User: A loop phenylalanine stands out at this site on the target, an EfeO-type cupredoxin-like domain-containing protein from Thermus. I have a 78-residue minibinder against it.

Target: MCRLLWPFLLLLGACYPQGGPGAGGGSAEPCPGVIQIQGFAFRPARCSVAAGTSLRFQNLDLAPHMATAEGGGFDTGTLNPGDTSAPIALTQPGTYAYFCRIHPSMRGVIEVR

Starting binder: SEELANKLADEAMEEFDRLKAEAENPVEYDEDVIEHLRLKVLVEAKKRGASPKELEEISIIARERAKEYVARKRAERQ

Predicted starting complex, target first:
């Protein structure tokens, strides 16, 4: 949802990132530096980040997990209980849907701007 | 003890329910979930001083409880 709460947003209703009223602009929150895997789910399941940012995944479950981008943009490999991944560098803008190959219903999305 | 195993299993399952209620994606209740819940019970029992022999008994009970939980959750989704 685009918000037009600022007077200088008179550019014919174009959507802009909302820097003043809060992070994430309503529909996608900023990615934390470490995305946690807990309860067989990525937390948050959807987030956004600037191109060039590095992120990590941390497995807080007592089962193995991984985050593998569809189309091959990144792959943490297997994260055993307690593991934190190597940094994942997200240099190319785009929408990265990813999943756990062991548990394919575990899915997330990183929006790289 | 059996009472401790059941108490810790209830707590682990309640925590898992809360975590899944917060998630937007469906959960597949499978063998890995059973093993996760069993291990969660054992970690907590070990923190409370359960001996290796007690942990063996608790593990059996916790796995049985986790299997019943997973079966119930799978039935609820059908």
């Amino acid at each position: 949802m685009c918000r037009l709460l600022w007077p200088f947003l008179l550019l014919l209703g174009a959507c802009y990132p909302q820097g003043g009223p809060g992070a994430g602009g309503g529909s996608a929150e900023p990615c934390p530096g470490v995305i946690q895997i807990q309860g067989f789910a990525f937390r948050p399941a959807r987030c956004s980040v600037a191109a060039g940012t590095s992120l990590r995944f941390q497995n807080l479950d007592l089962a193995p997990h991984m985050a593998t981008a569809e189309g091959g943009g990144f792959d943490t490999g297997t994260l055993n209980p307690g593991d934190t991944s190597a940094p994942i560098a997200l240099t190319q803008p785009g929408t990265y849907a990813y999943f756990c190959r062991i548990h394919p219903s575990m899915r997330g999305v990183i929006e790289v701007r | 003890s059996e009472e401790l195993a059941n108490k810790l299993a209830d707590e682990a399952m309640e925590e898992f329910d809360r975590l899944k209620a917060e998630a937007e994606n469906p959960v597949e209740y499978d063998e890995d979930v059973i093993e996760h819940l069993r291990l969660k019970v054992l970690v907590e029992a070990k923190k409370r001083g359960a001996s290796p022999k007690e942990l063996e008994e608790i593990s059996i009970i916790a796995r049985e409880r986790a299997k019943e939980y997973v079966a119930r959750k799978r039935a609820e989704r059908q």

How do they meet?

Advisor: The structures and outcomes here are all computed predictions, untested by experiment. That phenylalanine is the target's F40. The binder's helix 2 lies against it and the target's L62 and H103, helix 1 covers target residues Q38 to F40 and R43, and the connecting loop reaches the target's R107.

User: Binder residues E11 and M13, in helix 1, make no steady target contact. Is the E11Q, M13L mutant predicted to bind more tightly than the starting design?

Advisor: Yes, far more tightly, and it becomes the parent for further changes. Neither new residue makes steady contact either, so the contacts don't explain the predicted gain, and neither change can be credited alone.

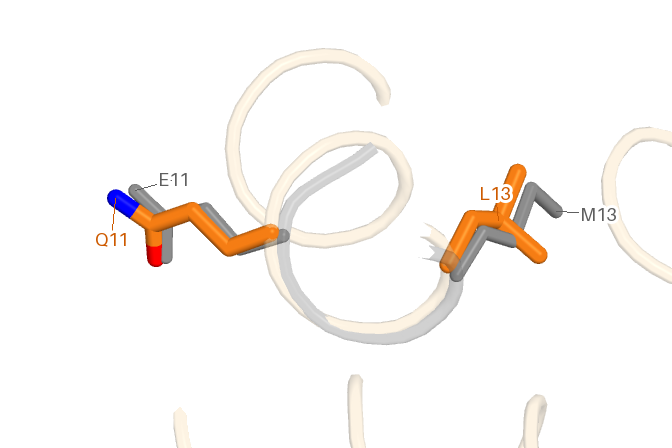
E11Q and M13L, with old side chains gray and new ones orange; target residues, blue in close-ups, are too distant to appear here. Here and below, any dashes link polar atoms that lie close in one sampled model; some don't hold up in repeat predictions, and the text doesn't count them.

User: In this parent, K20 of helix 1 only grazes the target's R43. If K20Q were the only difference, would predicted binding remain the same?

Advisor: No, it would increase, so K20Q is kept. Q20 hydrogen-bonds to the backbone of the target's G39. That bond probably helps, as may removing a positive charge near R43.

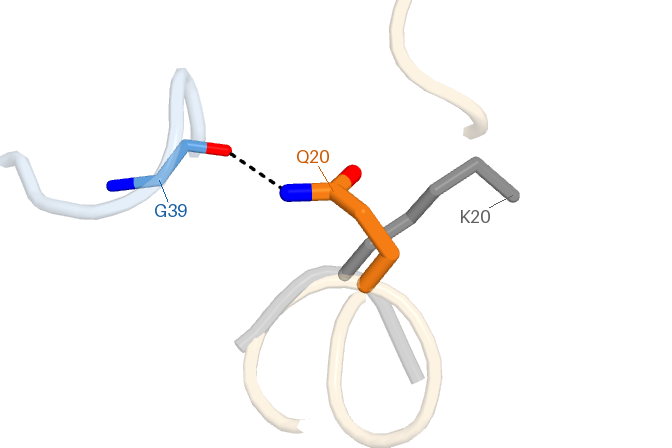
K20Q beside the target's G39.

User: Loop residue N25 hydrogen-bonds to the target's R107 backbone, and V33 in helix 2 rests against the target's F40. Following N25W and V33L, how does the binder compare with the parent?

Advisor: It is predicted to bind worse. W25 spreads over the target's A45, R46, R107 and G108, and the binder's E24 trades A45 for a salt bridge with R46. L33 still meets F40, but the binder's D32 no longer does. That loss or the missing hydrogen bond may outweigh the added contacts.

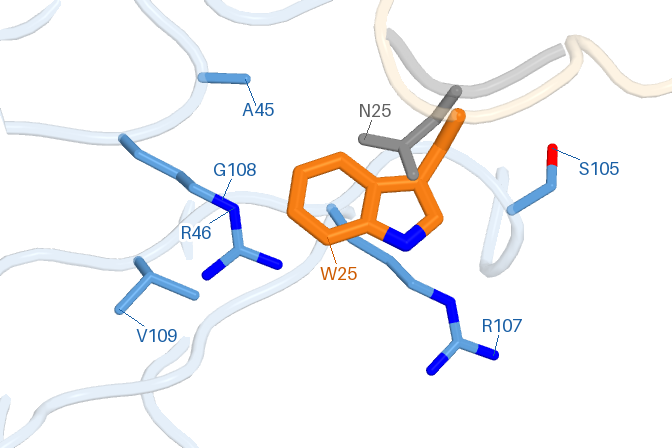
N25W among the target's A45, R46, R107 and G108.

User: Q20 bonds to the target's G39 backbone. Does Q20L make the modelled binder stickier?

Advisor: No, less sticky, so Q20 stays. L20 merely brushes the target's G39 and R43. Leucine is also uncharged, which suggests that glutamine's hydrogen bond matters in itself.

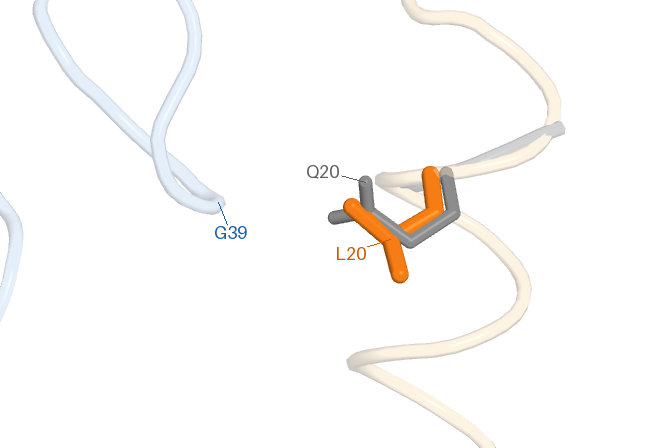
Q20L beside the target's G39.

User: D32 in helix 2 touches the target's F40 and H103, hydrogen-bonding to the latter. If we make D32T, do we lose affinity?

Advisor: Yes, predicted affinity falls sharply, and the mutant cannot be placed reliably on the target. Threonine, neutral and branched near the backbone, probably cannot reproduce the carboxylate's fit against H103.

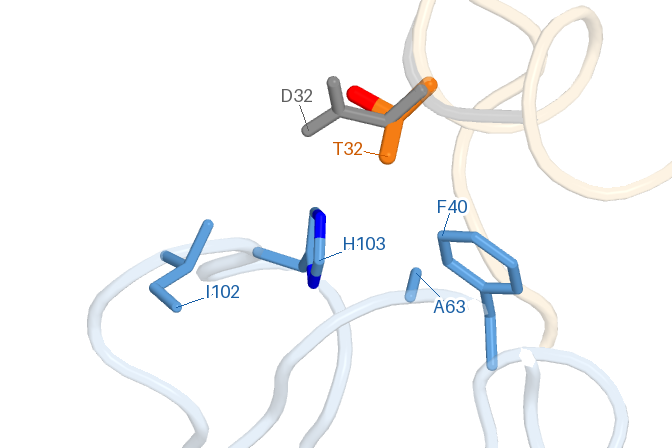
D32T laid onto the parent's pose, with the target's F40, A63, I102 and H103.

User: R18 in the binder's helix 1 has no steady target contact, while N25 in its loop bonds to the target's R107 backbone. Does the R18N, N25D mutant bind more tightly than the parent?

Advisor: No, it is predicted to bind less tightly. N18 makes no steady contact either, and D25 loses the hydrogen bond, only grazing the target's S105 and R107. Aspartate lacks asparagine's side-chain hydrogen-bond donor, which may explain the drop, though R18N could contribute.

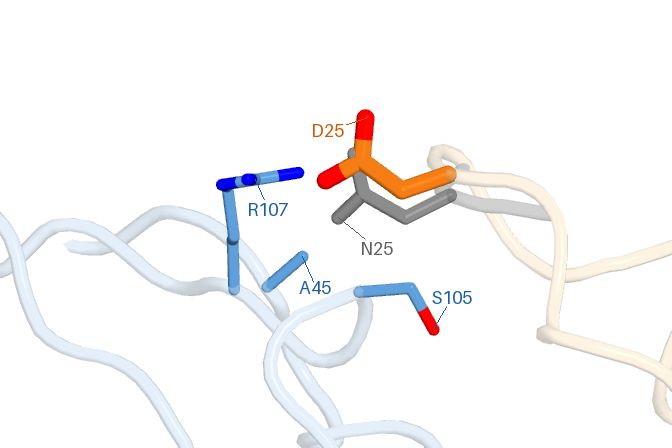
N25D with the target's A45, S105 and R107.

User: The binder's V33 sits against the target's F40. With V33I as the only difference, would binding remain the same?

Advisor: No, it is expected to decrease. I33 still touches F40, but the binder's D32 loses its contact with that ring, as in the mutant containing V33L. A larger side chain here may crowd its neighbour.

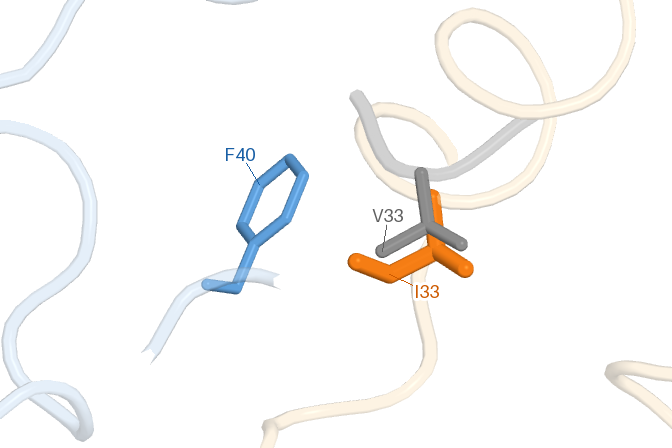
V33I beside the target's F40.

User: E28, in the binder's loop, just skims the target's S105. Following E28D, how does binding compare?

Advisor: It is predicted to be comparable, and the parent keeps E28. D28 skims S105 too, so side-chain length seems to matter little here.

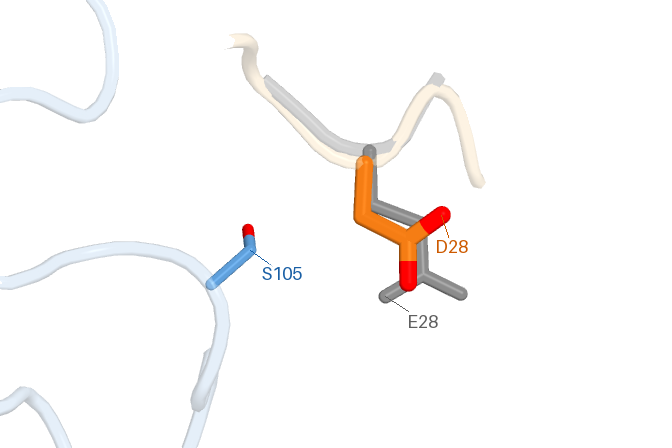
E28D beside the target's S105.

User: K40 in the binder's helix 2 lies against the target's L62. Does K40I make the binder stickier?

Advisor: No, it is predicted to be far less sticky, with no dependable bound arrangement. Lysine's long, flexible chain may cover L62 in a way that shorter, branched isoleucine cannot.

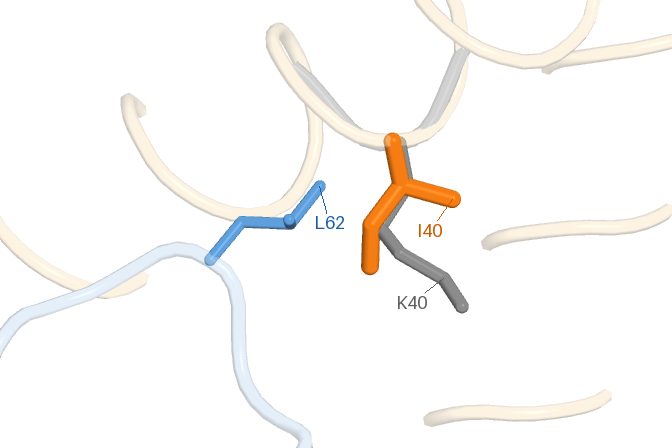
K40I laid onto the parent's pose, with the target's L62.

User: The binder's loop residue E24 touches the target's A45. If we make E24W, do we lose affinity?

Advisor: No, computed affinity is roughly kept, but with no gain E24 stays. W24 reaches the target's A45, R107, G108 and V109, but the binder's N25 loses its bond to the R107 backbone. The two effects may cancel.

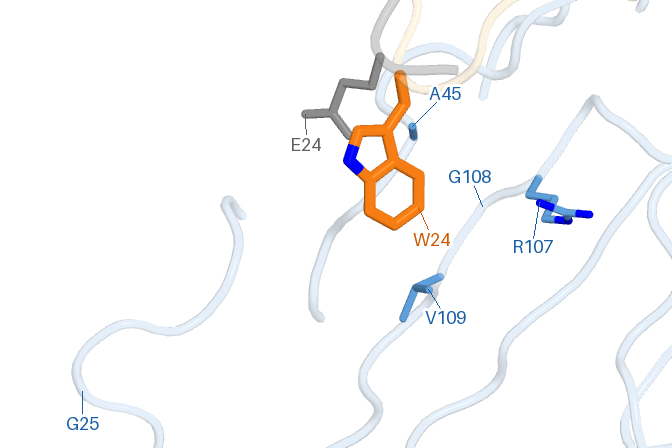
E24W with the target's A45, R107, G108 and V109.

User: L19 in helix 1 contacts the target's Q38, G39 and R43, and its backbone hydrogen-bonds to R43. Does the L19Q mutant bind more tightly than the parent?

Advisor: No, about as tightly in the predictions, and the change is not carried forward. Q19 retains the G39 contact and the backbone bond, while the binder's P26 gains a backbone bond to the target's S105. Leucine's wider packing appears replaceable.

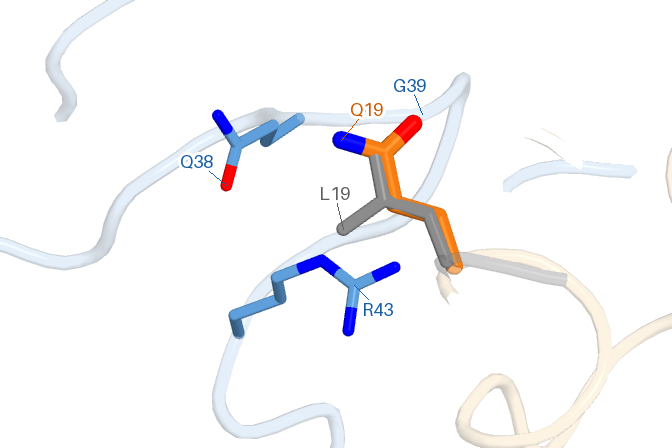
L19Q with the target's Q38, G39 and R43.

User: H36 in helix 2 touches the target's F40, D61 and L62 and hydrogen-bonds to the L62 backbone, while the binder's E24 touches the target's A45. If E24F and H36K were the only differences, would predicted binding remain the same?

Advisor: No, it would decrease greatly, and the mutant's position on the target is uncertain. Since position 24 tolerates tryptophan, suspicion falls on lysine fitting poorly at 36, but neither change is tried alone.

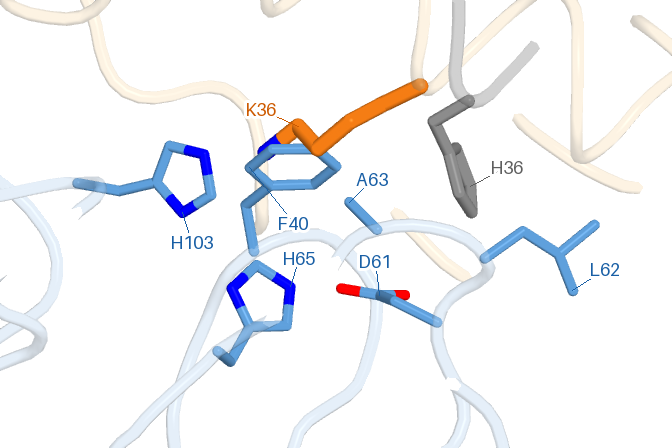
H36K laid onto the parent's pose, with the target's F40, D61, L62 and A63.

User: Suppose H36L replaces that same histidine, and V33L the valine against the target's F40. How does the binder then compare with the parent?

Advisor: It is predicted to bind far worse. The binder sits differently, with L33 off the target and L36 against the target's L60, L62, P81 and G82. Leucine's side chain cannot hydrogen-bond, so helix 2 may lose an anchor, although V33L could share the blame.

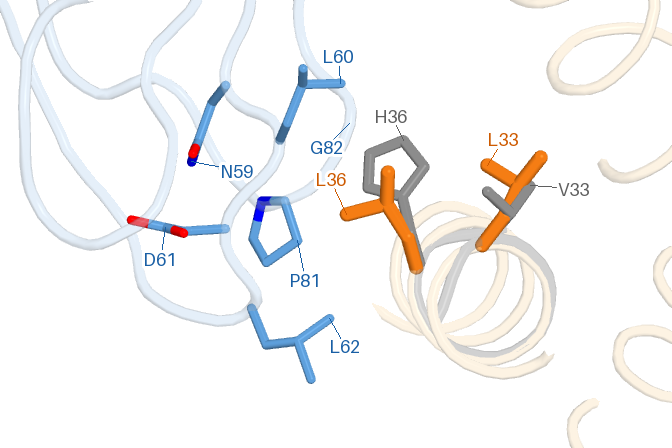
H36L and V33L, with the old binder laid onto the new pose near the target's L60, L62, P81 and G82.

User: L39 in helix 2 leans on the target's L62. Does L39V make the binder stickier?

Advisor: No, it is predicted to be far less sticky, and no trustworthy placement emerges. Valine is shorter and less suited to helices, so it may fall short of L62 or unsettle helix 2.

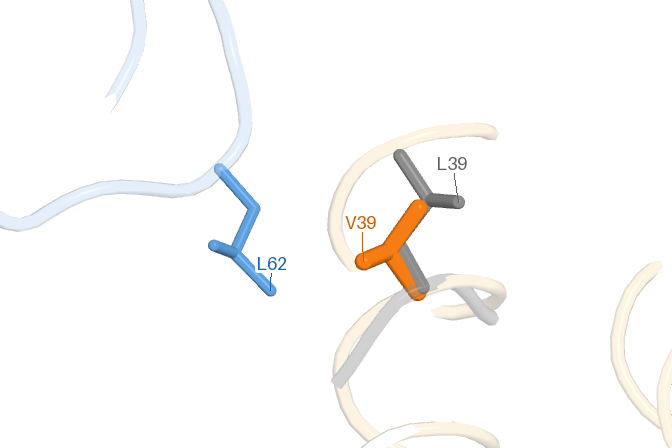
L39V beside the target's L62.

User: Back to the binder's H36, which meets the target's F40, D61 and L62 and bonds to the L62 backbone. If we make H36E, do we lose affinity?

Advisor: No, we are predicted to gain it, and H36E joins the parent. E36 keeps those contacts and hydrogen-bonds to the backbones of both L62 and the target's A63. A carboxylate is a good acceptor for backbone NH groups, which plausibly outweighs the like charge of nearby D61 and the lost contact between the binder's F16 and the target's F40.

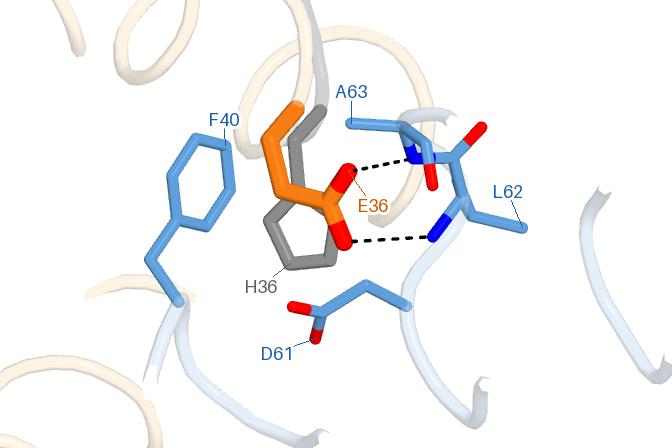
H36E with the target's F40, D61, L62 and A63.

User: In helix 1, L19 covers the target's Q38, G39 and R43, while A21 has no steady contact. Does the L19K, A21E mutant bind more tightly than the parent?

Advisor: No, it is predicted to bind far less tightly. K19 keeps its contact and backbone bond with R43 but leaves Q38 and G39, and E21 stays clear of the target. As neutral glutamine is tolerated at 19, a positive charge beside R43 is a plausible cause, though A21E may contribute.

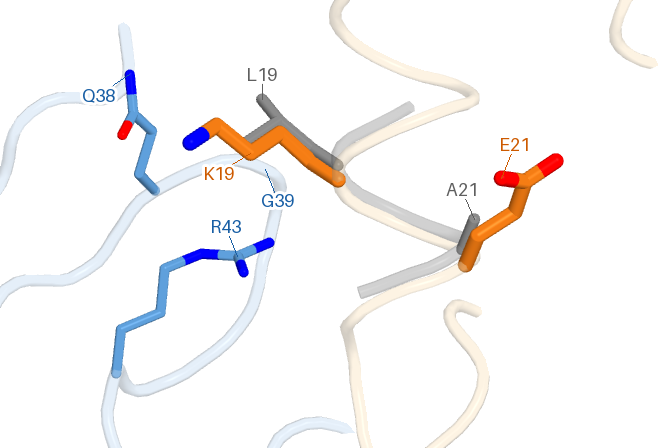
L19K and A21E with the target's Q38, G39 and R43.

User: In helix 2, E36 bonds to the target's L62 and A63 backbones, and V43 hardly reaches L62. With E36H and V43L as the only differences, would predicted binding remain the same?

Advisor: No, it would decrease. L43 now rests on L62, and the binder's F16 regains the target's F40, but H36 lacks the bond to A63. Undoing H36E probably explains the drop, while the effect of V43L alone is unknown.

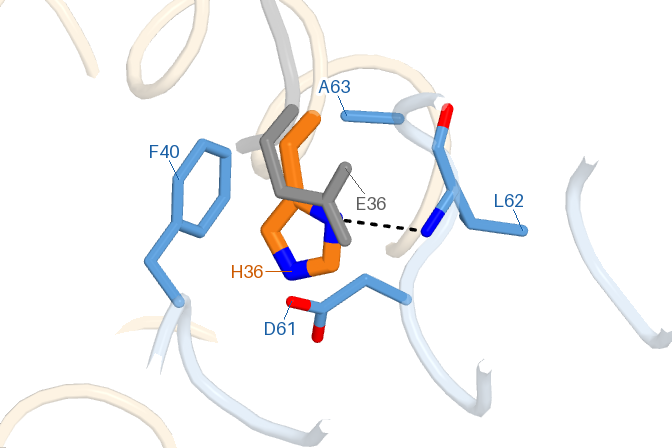
E36H with the target's F40, D61, L62 and A63.

User: The binder's D32 lies against the target's F40 and H103 and bonds to H103. Following D32Q, how does the binder compare with the parent?

Advisor: It is expected to bind far worse. Q32 still hydrogen-bonds to H103 but no longer nestles against either ring. Together with D32T, this suggests that aspartate's shape or charge matters beyond the hydrogen bond.

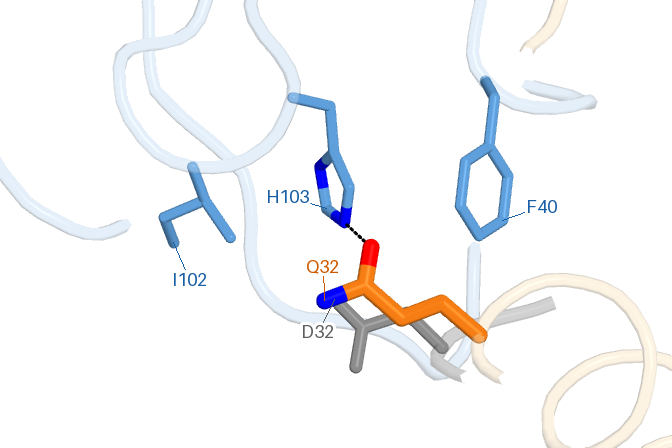
D32Q with the target's F40, I102 and H103.

User: Which design comes out best overall?

Advisor: The one carrying E11Q, M13L, K20Q and H36E. It is predicted to bind far better than the start, with a confidently modelled interface.

Final binder: SEELANKLADQALEEFDRLQAEAENPVEYDEDVIEELRLKVLVEAKKRGASPKELEEISIIARERAKEYVARKRAERQ

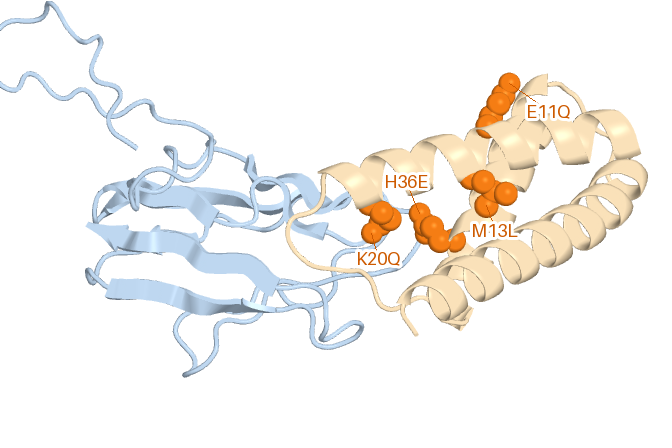
The whole final complex, with the target pale blue, the binder pale orange and side chains that differ from the start as orange spheres.

User: So what does this target want from a binder?

Advisor: The predictions favor a closely fitted helix 2. That means aspartate at binder position 32 against the target's F40 and H103, a compact valine at 33, and glutamate at 36 to bond with the target's L62 and A63 backbones. Leucine at binder position 39 and lysine at 40 cover L62.

Elsewhere on the binder, they favor side chains that hydrogen-bond to the target's backbone: glutamine at 20 and, less certainly, asparagine at 25. Q11 and L13 are favored as a pair despite making no steady contact. Position 19 accepts leucine or glutamine, 24 glutamate or tryptophan, and 28 either acidic residue.

They argue against enlarging 33, putting threonine or glutamine at 32, or using valine at 39, isoleucine at 40 or leucine at 20. Lysine at 19 or 36, leucine at 36, and tryptophan or aspartate at 25 also look risky, though each appears only alongside another change.